Fitting a Minibinder to a DUF177 Protein

How does a small protein grip a surface where acidic side chains sit beside small helical residues and hydrophobic patches? Charged groups need partners to compensate for the water they lose, while nonpolar ones need a matching shape. That is the problem posed by our target, a DUF177 domain-containing protein from Campylobacterales.

Target: MKIEFRKLPTVKKDFSTSLLSVKFEGTFCKISSTLAKFETTLRGTIECACCRCSETDTLDLDETFDFLVSDRVHKNEESEDLIIELNNDIIDFDEIIQSEVASFQSEYYLCDTCKENNEDFEKEF

Starting binder, 63 residues: NNMSEKEMEEYILRVIREFKKIYPKKKSKRITRRYVVYKARRYFKKRGLKNYDELIIKIASKI

Predicted complex (target, then binder):
């Protein structure tokens, strides 16, 4: 699902989209000519593979994700929220989902077995 | 289309450093990972690179 930033409404609009086993839903609206507010959740399941042994695991997602989107560079001094800056005026919801999945996968980089083996091998070398 | 793995790693590390400069308050590791992953993926995709997610996840895991 893709939308143009310039076509975003000023009144909150509900959205719901999914990619694979992840549901991305919430509200969006423009809050200025250059900023839009997203108040969302990601829910579902994702897979990760250990980077050492390639063993697959399943991660459960149930996360709140509130953020801003801008069509230009903004100084972050005015907001404590994350600002995603667009390069091409396009909001790609699938790309946002994929980035959040990769972010969560970074918390589960090595499986428990490889974490134990990795420490042991490093100490021996 | 012509970035080595070392050059991609250097870019991701630079994104981490720039994040600290553009936010007025210290952010959690989760927020930092979100920013870094999003910026790096968009940049590498725009450059026409492939197979970059494993590298991004590896570096972001060390945040």
């Amino acid at each position: 699902m893709k939308i143009e930033f310039r076509k975003l409404p000023t009144v909150k609009k509900d959205f719901s989209t999914s990619l694979l086993s992840v549901k991305f839903e919430g509200t969006f609206c423009k809050i200025s000519s250059t900023l839009a507010k997203f108040e969302t959740t990601l829910r579902g399941t994702i897979e990760c593979a250990c980077c050492r042994c390639s063993e697959t695991d399943t991660l459960d997602l149930d996360e709140t994700f509130d953020f801003l989107v801008s069509d230009r560079v903004h100084k972050n001094e005015e907001s404590e929220d994350l600002i995603i800056e667009l390069n091409n005026d396009i909001i790609d919801f699938d790309e946002i989902i994929q980035s959040e999945v990769a972010s969560f996968q970074s918390e589960y980089y090595l499986c428990d077995t490889c974490k134990e083996n990795n420490e042991d091998f490093e100490k021996e070398f | 289309n012509n970035m080595s793995e070392k050059e991609m790693e250097e870019y991701i590390l630079r994104v981490i450093r720039e994040f600290k400069k553009i936010y007025p308050k210290k952010k959690s590791k989760r927020i930092t990972r979100r920013y870094v992953v999003y910026k790096a993926r968009r940049y590498f995709k725009k450059r026409g690179l492939k197979n970059y997610d494993e590298l991004i996840i590896k570096i972001a895991s060390k945040i």

The binder's second helix sets R30, R34 and K39 against target glutamates and lays V37 and Y38 near target S99. Its third helix rests around target S106. All structures and binding effects here come from a computer model rather than from measurement. Every mutation is in the binder, and each design is built on and compared with the best so far, called the reference.

Q: P24 has no lasting target contact, while Y38 rests against target I84 and S99. Is predicted binding lower or higher after P24->R/Y38->K?

A: Much lower, and the binder cannot be placed reliably. Losing aromatic packing may contribute, but the mutations are not separated.

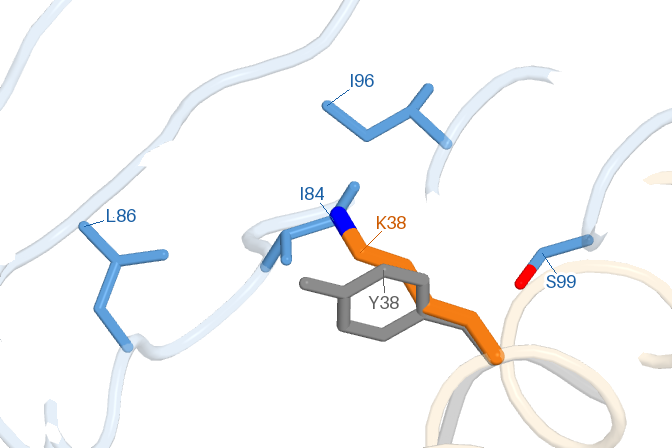
Y38->K is overlaid on the earlier pose, with the old side chain gray, the new one orange, and target I84, L86, I96 and S99 blue. These views use one predicted model apiece and draw its polar contacts as dashes; the discussion ignores those that don't recur across predictions.

Q: K45 grazes target D92 and E95, and I57 sits against target A102, Q105 and S106. What does K45->Q/I57->F do to binding?

A: It greatly weakens predicted binding and leaves the pose uncertain. Phenylalanine may crowd the target helix, and glutamine gives up a charge near acidic residues.

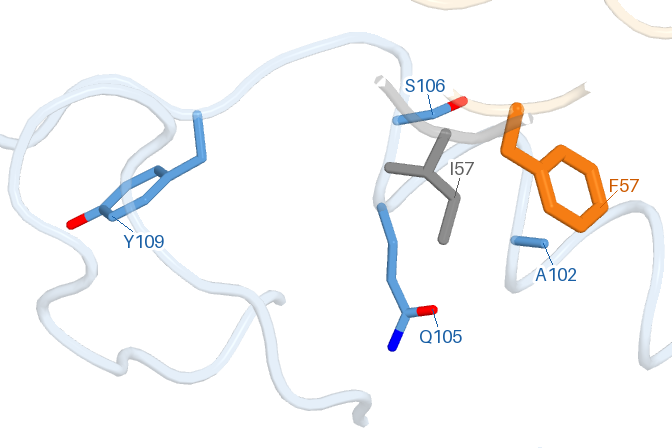
I57->F is shown with target A102, Q105, S106 and Y109.

Q: R30 forms salt bridges with target E63 and E107, whereas P24 has no steady partner. Does P24->Q/R30->L favour or disfavour binding?

A: It disfavours binding in the model, with no dependable pose. Leucine cannot form those salt bridges, though the proline change may also matter.

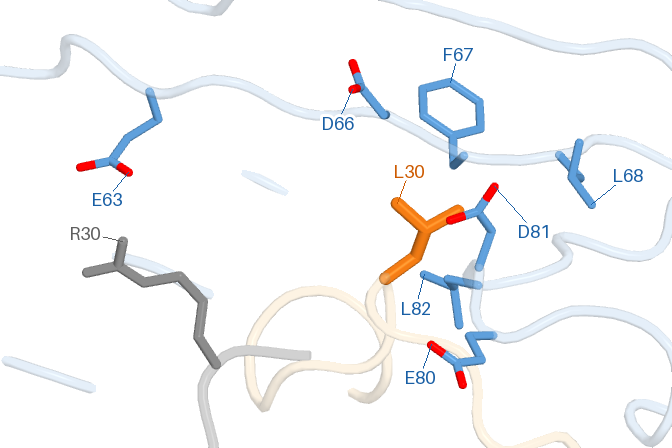
R30->L is overlaid on the earlier pose near target E63, E80 and L82.

Q: Y23 brushes target N76 and I83, and S61 lies against target S106 and Y109. With Y23->L/S61->Y, would the binder hold on more firmly?

A: No, far less firmly, by prediction. The placement is unclear, so crowding by tyrosine at the small serine's site is only a guess.

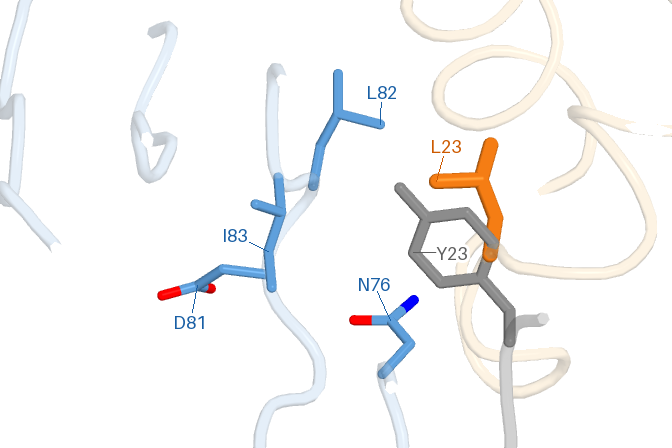
Y23->L is superimposed on the earlier pose beside target N76 and I83.

Q: Neither I22 nor P24 touches the target consistently. Which binds more tightly, I22->Q/P24->T or the reference?

A: The reference is predicted to. The variant has no reliable pose, and direct contacts do not explain the loss.

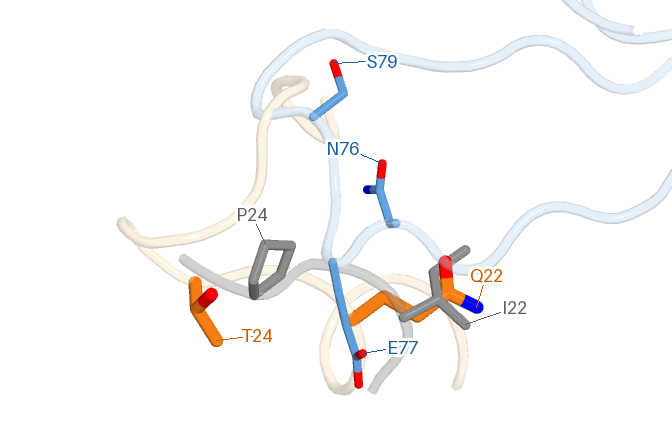
I22->Q/P24->T is overlaid on the earlier pose near target N76, E77 and S79.

Q: Consider the loop residue P24 alone, still without a steady partner. Is binding lower or higher after P24->T?

A: Lower in the model, again with an uncertain pose. This mutation is enough to hurt, perhaps because proline's ring restricts the backbone and shapes the loop.

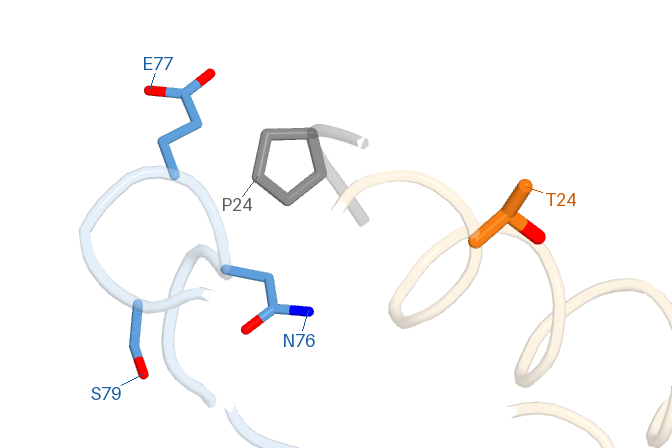
P24->T is superimposed on the earlier pose near target N76, E77 and S79.

Q: K46, in the second helix, makes no sustained target contact. What does K46->E do to binding?

A: It greatly strengthens predicted binding, and this design becomes the reference. E46 hydrogen-bonds to target N87, binder K45 settles against target E95, and the backbone of binder Y38 bonds to target S99, although binder K27 and R41 lose hydrogen bonds. A shorter polar side chain without positive charge may suit this spot.

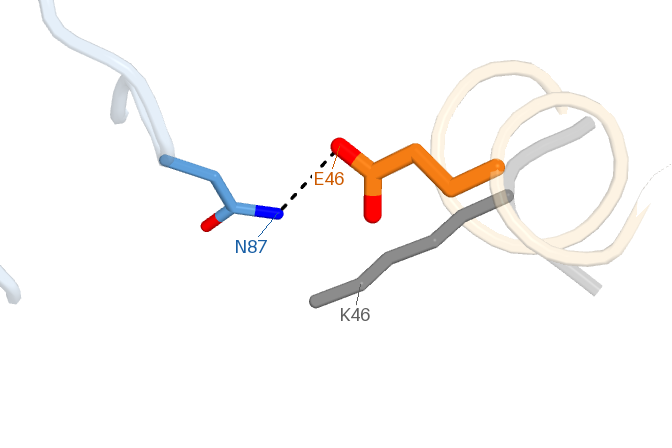
K46->E is shown with target N87.

Q: Y23 now hydrogen-bonds to the backbone of target I83, and I57 still meets target A102, Q105 and S106. Does Y23->V/I57->H favour or disfavour binding?

A: It strongly disfavours modelled binding, and no trustworthy pose emerges. Valine lacks tyrosine's hydroxyl, and histidine may be too polar to replace isoleucine.

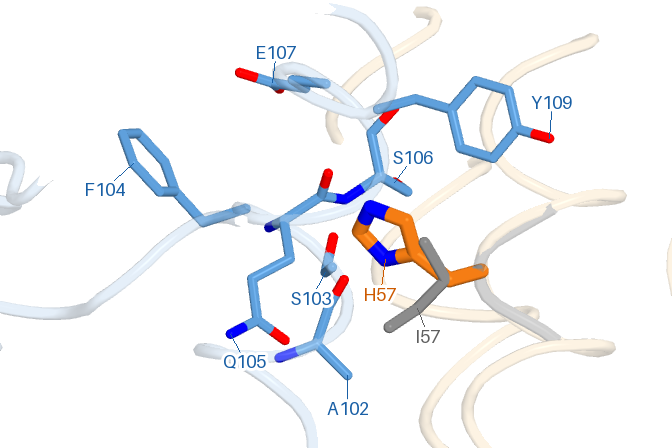
I57->H is overlaid on the earlier pose beside target A102, Q105 and S106.

Q: V37 nestles against target S99, A102 and S103, while Y23 bonds to target I83. With Y23->F/V37->F, would the binder grip more firmly?

A: No, the computed grip is much weaker. F23 merely leans on target I83, F37 meets target A102, S103 and S106, and binder I57 and S61 lose some packing. The larger residue at 37 may wedge the third helix away.

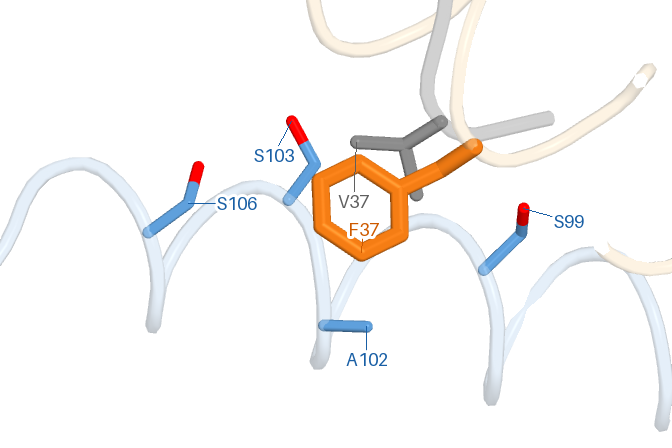
V37->F is shown with target S99, A102, S103 and S106.

Q: Y35 rests on target L82, and S61 on target S106 and Y109. Which binds more tightly, Y35->A/S61->E or the reference?

A: The reference, by a wide predicted margin. A35 scarcely reaches target L82, E61 loses target Y109, and binder K39 loses its salt bridge. New contacts from binder R33 and Y38 apparently cannot compensate.

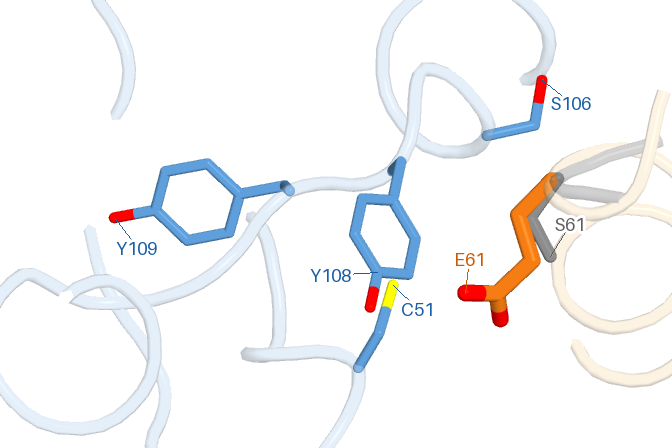
S61->E appears with target C51, S106, Y108 and Y109.

Q: K58 and S61 both contact target Y109, and S61 also meets target S106. Is binding lower or higher after K58->F/S61->M?

A: Much lower, as modelled. F58 finds no steady partner, while M61 keeps both of serine's. Every larger residue tried at 61 accompanies a loss, suggesting limited room, though none is tested alone.

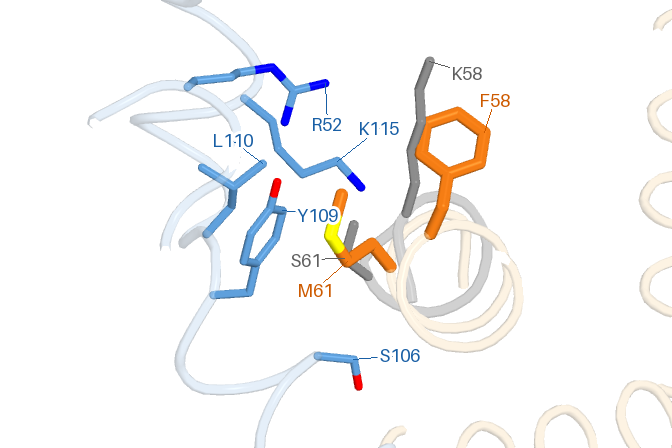
K58->F/S61->M is shown with target R52, S106 and Y109.

Q: K39 forms a salt bridge with target E85, and E46 bonds to target N87. What does K39->L/E46->Y do to binding?

A: It sharply weakens predicted binding. L39 has no lasting contact and Y46 only skims target N87, so the lost polar interactions may be responsible.

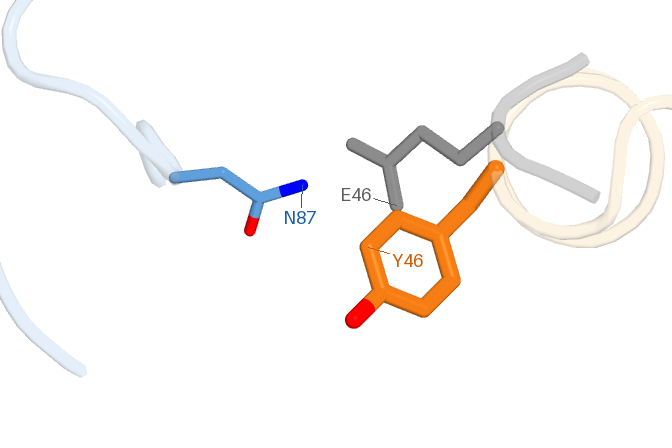
E46->Y appears beside target N87.

Q: I31 only just reaches target L82, and K39 pairs with target E85. Does I31->L/K39->Y favour or disfavour binding?

A: It favours binding in the model, and both mutations join the reference. L31 packs against target L82, Y39 hydrogen-bonds to the backbone of target I83 and E85, and binder Y23 meets target E77. Leucine's branching may fit better, and backbone bonds may replace the salt bridge, but neither mutation can claim the gain alone.

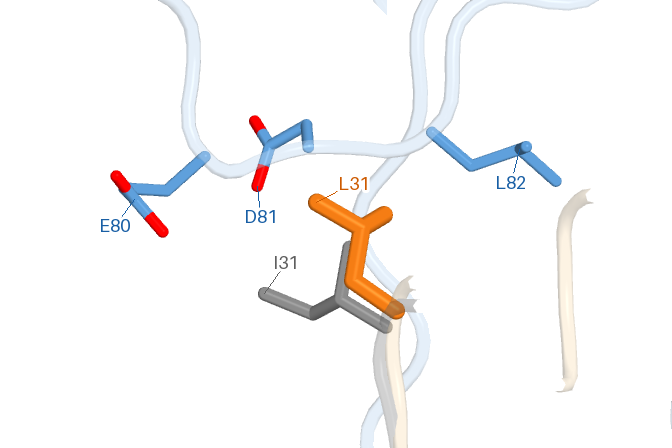
I31->L is shown with target E80, D81 and L82.

Q: Y39 now holds the backbone of target I83 and E85, while A60 grazes target S106. With Y39->I/A60->V, would the binder hold on more firmly?

A: No, it is expected to hold less firmly. V60 meets target S106 and binder Y35 picks up target I83, but I39 has no steady contact. Like leucine, isoleucine has no side-chain hydrogen-bonding group, which position 39 may need.

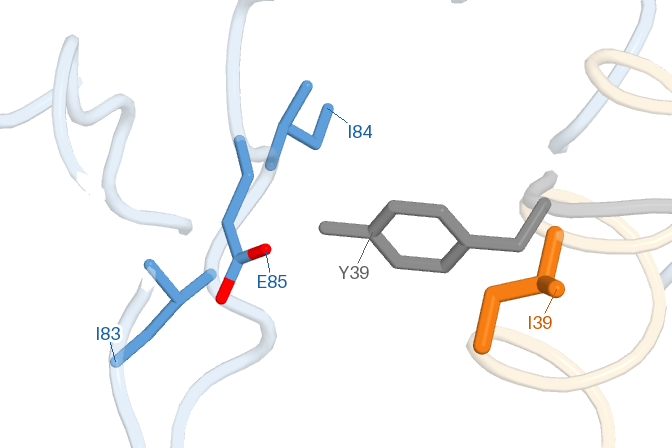
Y39->I appears with target I83, I84 and E85.

Q: K20 has no regular partner, and K26 hydrogen-bonds to the backbone of target S79. Which binds more tightly, K20->I/K26->L or the reference?

A: The reference does, by prediction. Neither new residue engages the target, although binder Y35 gains a bond to target I83. Losing the loop's bond, or positive charge near an acidic surface, could explain it.

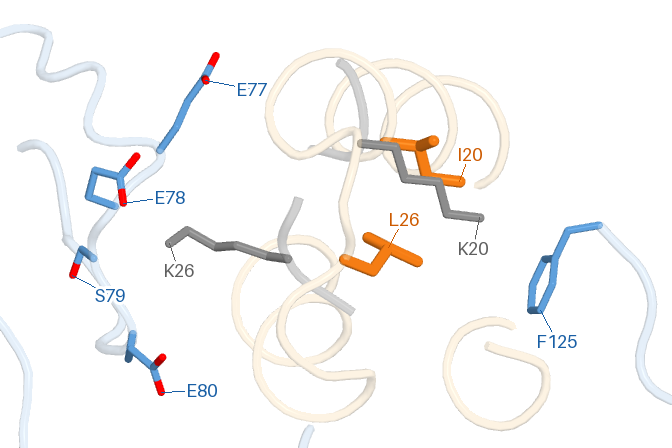
K20->I/K26->L is shown with target E77, E78, S79 and E80.

Q: In the present reference, I22 brushes target E77 and K58 has no steady contact. Is binding lower or higher after I22->R/K58->F?

A: Higher in the model, and both mutations are carried forward. R22 bonds to the backbone of target H74 and forms a salt bridge with target E85, while F58 lies against target C51. These gains seem to outweigh binder R30 losing its bridge to target E107. F58 also appeared in an earlier losing pair, so its own contribution is unclear.

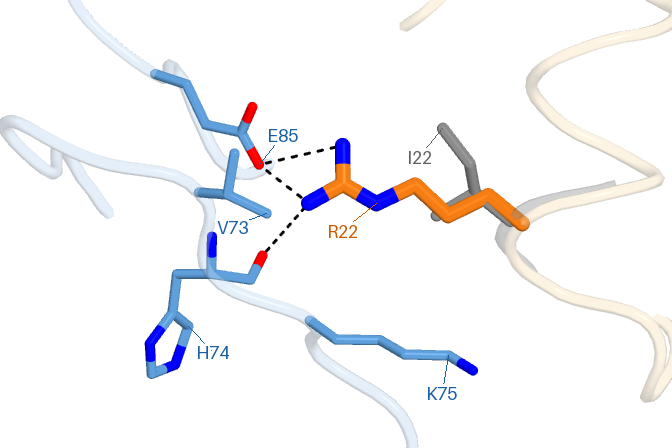
I22->R appears with target V73, H74, K75 and E85.

Q: E46 still hydrogen-bonds to target N87. What does E46->N do to binding?

A: Nothing notable; predicted binding holds steady, and the reference keeps E46. N46 hardly reaches target N87, so that bond looks dispensable. The earlier gain here may owe more to removing lysine.

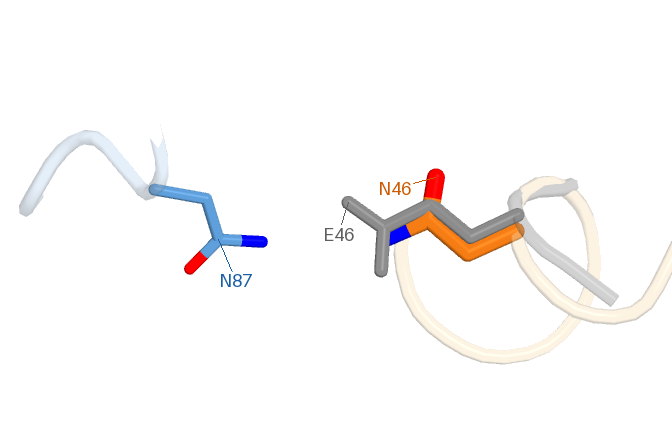
E46->N is shown beside target N87.

Q: R22 engages target H74 and E85, and V37 fits against target S99, A102 and S103. Does R22->I/V37->F favour or disfavour binding?

A: It strongly disfavours computed binding. I22 only grazes target E77, F37 again trades target S99 for S106, and binder K27 and S28 lose hydrogen bonds to target S79 and E80. Lost polar contacts and added bulk may both contribute.

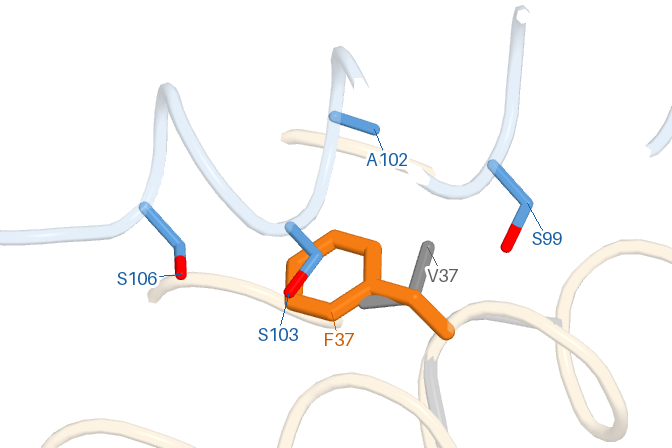
V37->F appears among target S99, A102, S103 and S106.

Q: Neither I16, in the first helix, nor the terminal I63 has a steady target contact. Which binds more tightly, I16->L/I63->T or the reference?

A: The reference, by a large computed margin. The new residues also lack steady contacts. Binder R22 gains interactions, but binder V37 and I57 lose some packing on the target helix. Altered packing within the binder is possible, though the contacts do not establish a cause.

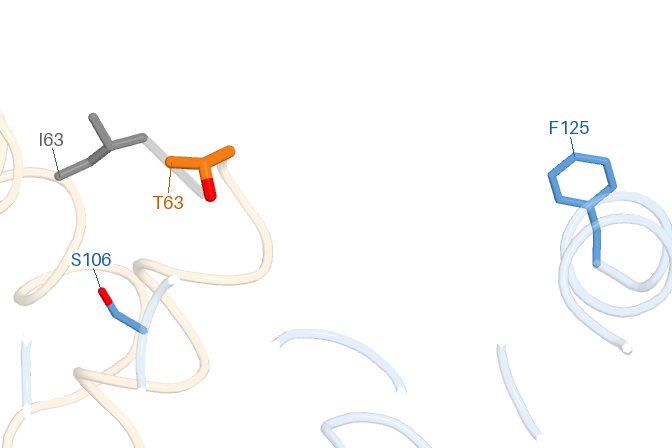
I63->T is shown with target S106 and F125.

The best design overall carries I22->R/I31->L/K39->Y/K46->E/K58->F. It is predicted to bind far better than the start, and its interface is modelled with confidence.

Final binder: NNMSEKEMEEYILRVIREFKKRYPKKKSKRLTRRYVVYYARRYFKERGLKNYDELIIFIASKI

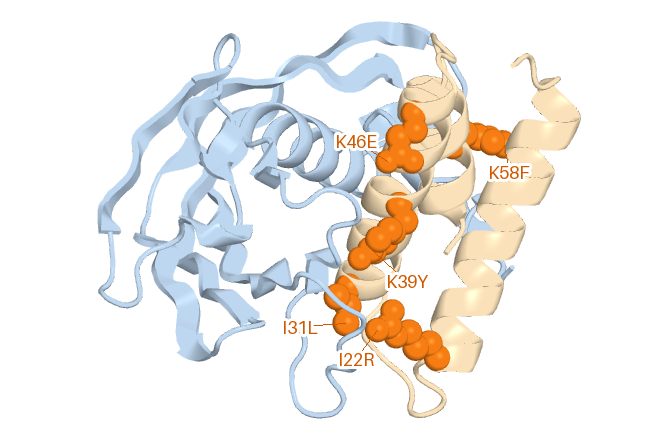
The final complex shows the target in pale blue and the binder in pale orange, with side chains that differ from the start as orange spheres.

What, then, does this target want? The predictions favour a central helix that matches acid with base: binder R30 faces target E63, R34 faces target E100, and R41 and K45 face target E95. Among these charges, binder L31, Y35 and Y38 offer aliphatic or aromatic surface to target L82 and I84. They also favour long hydrogen-bond donors at binder 22 and 39, a short polar residue rather than lysine at 46, and a loop that retains P24 and its polar neighbours. Phenylalanine is accommodated at binder 58, near target C51.

Against the target helix from S99 to S106, the predictions favour keeping the modestly sized binder V37, I57 and S61. They argue against adding bulk there, replacing polar contacts with purely hydrophobic side chains, or assuming that residues without target contacts are free to change. Most of these preferences come from paired mutations, so they remain inferences about the individual positions.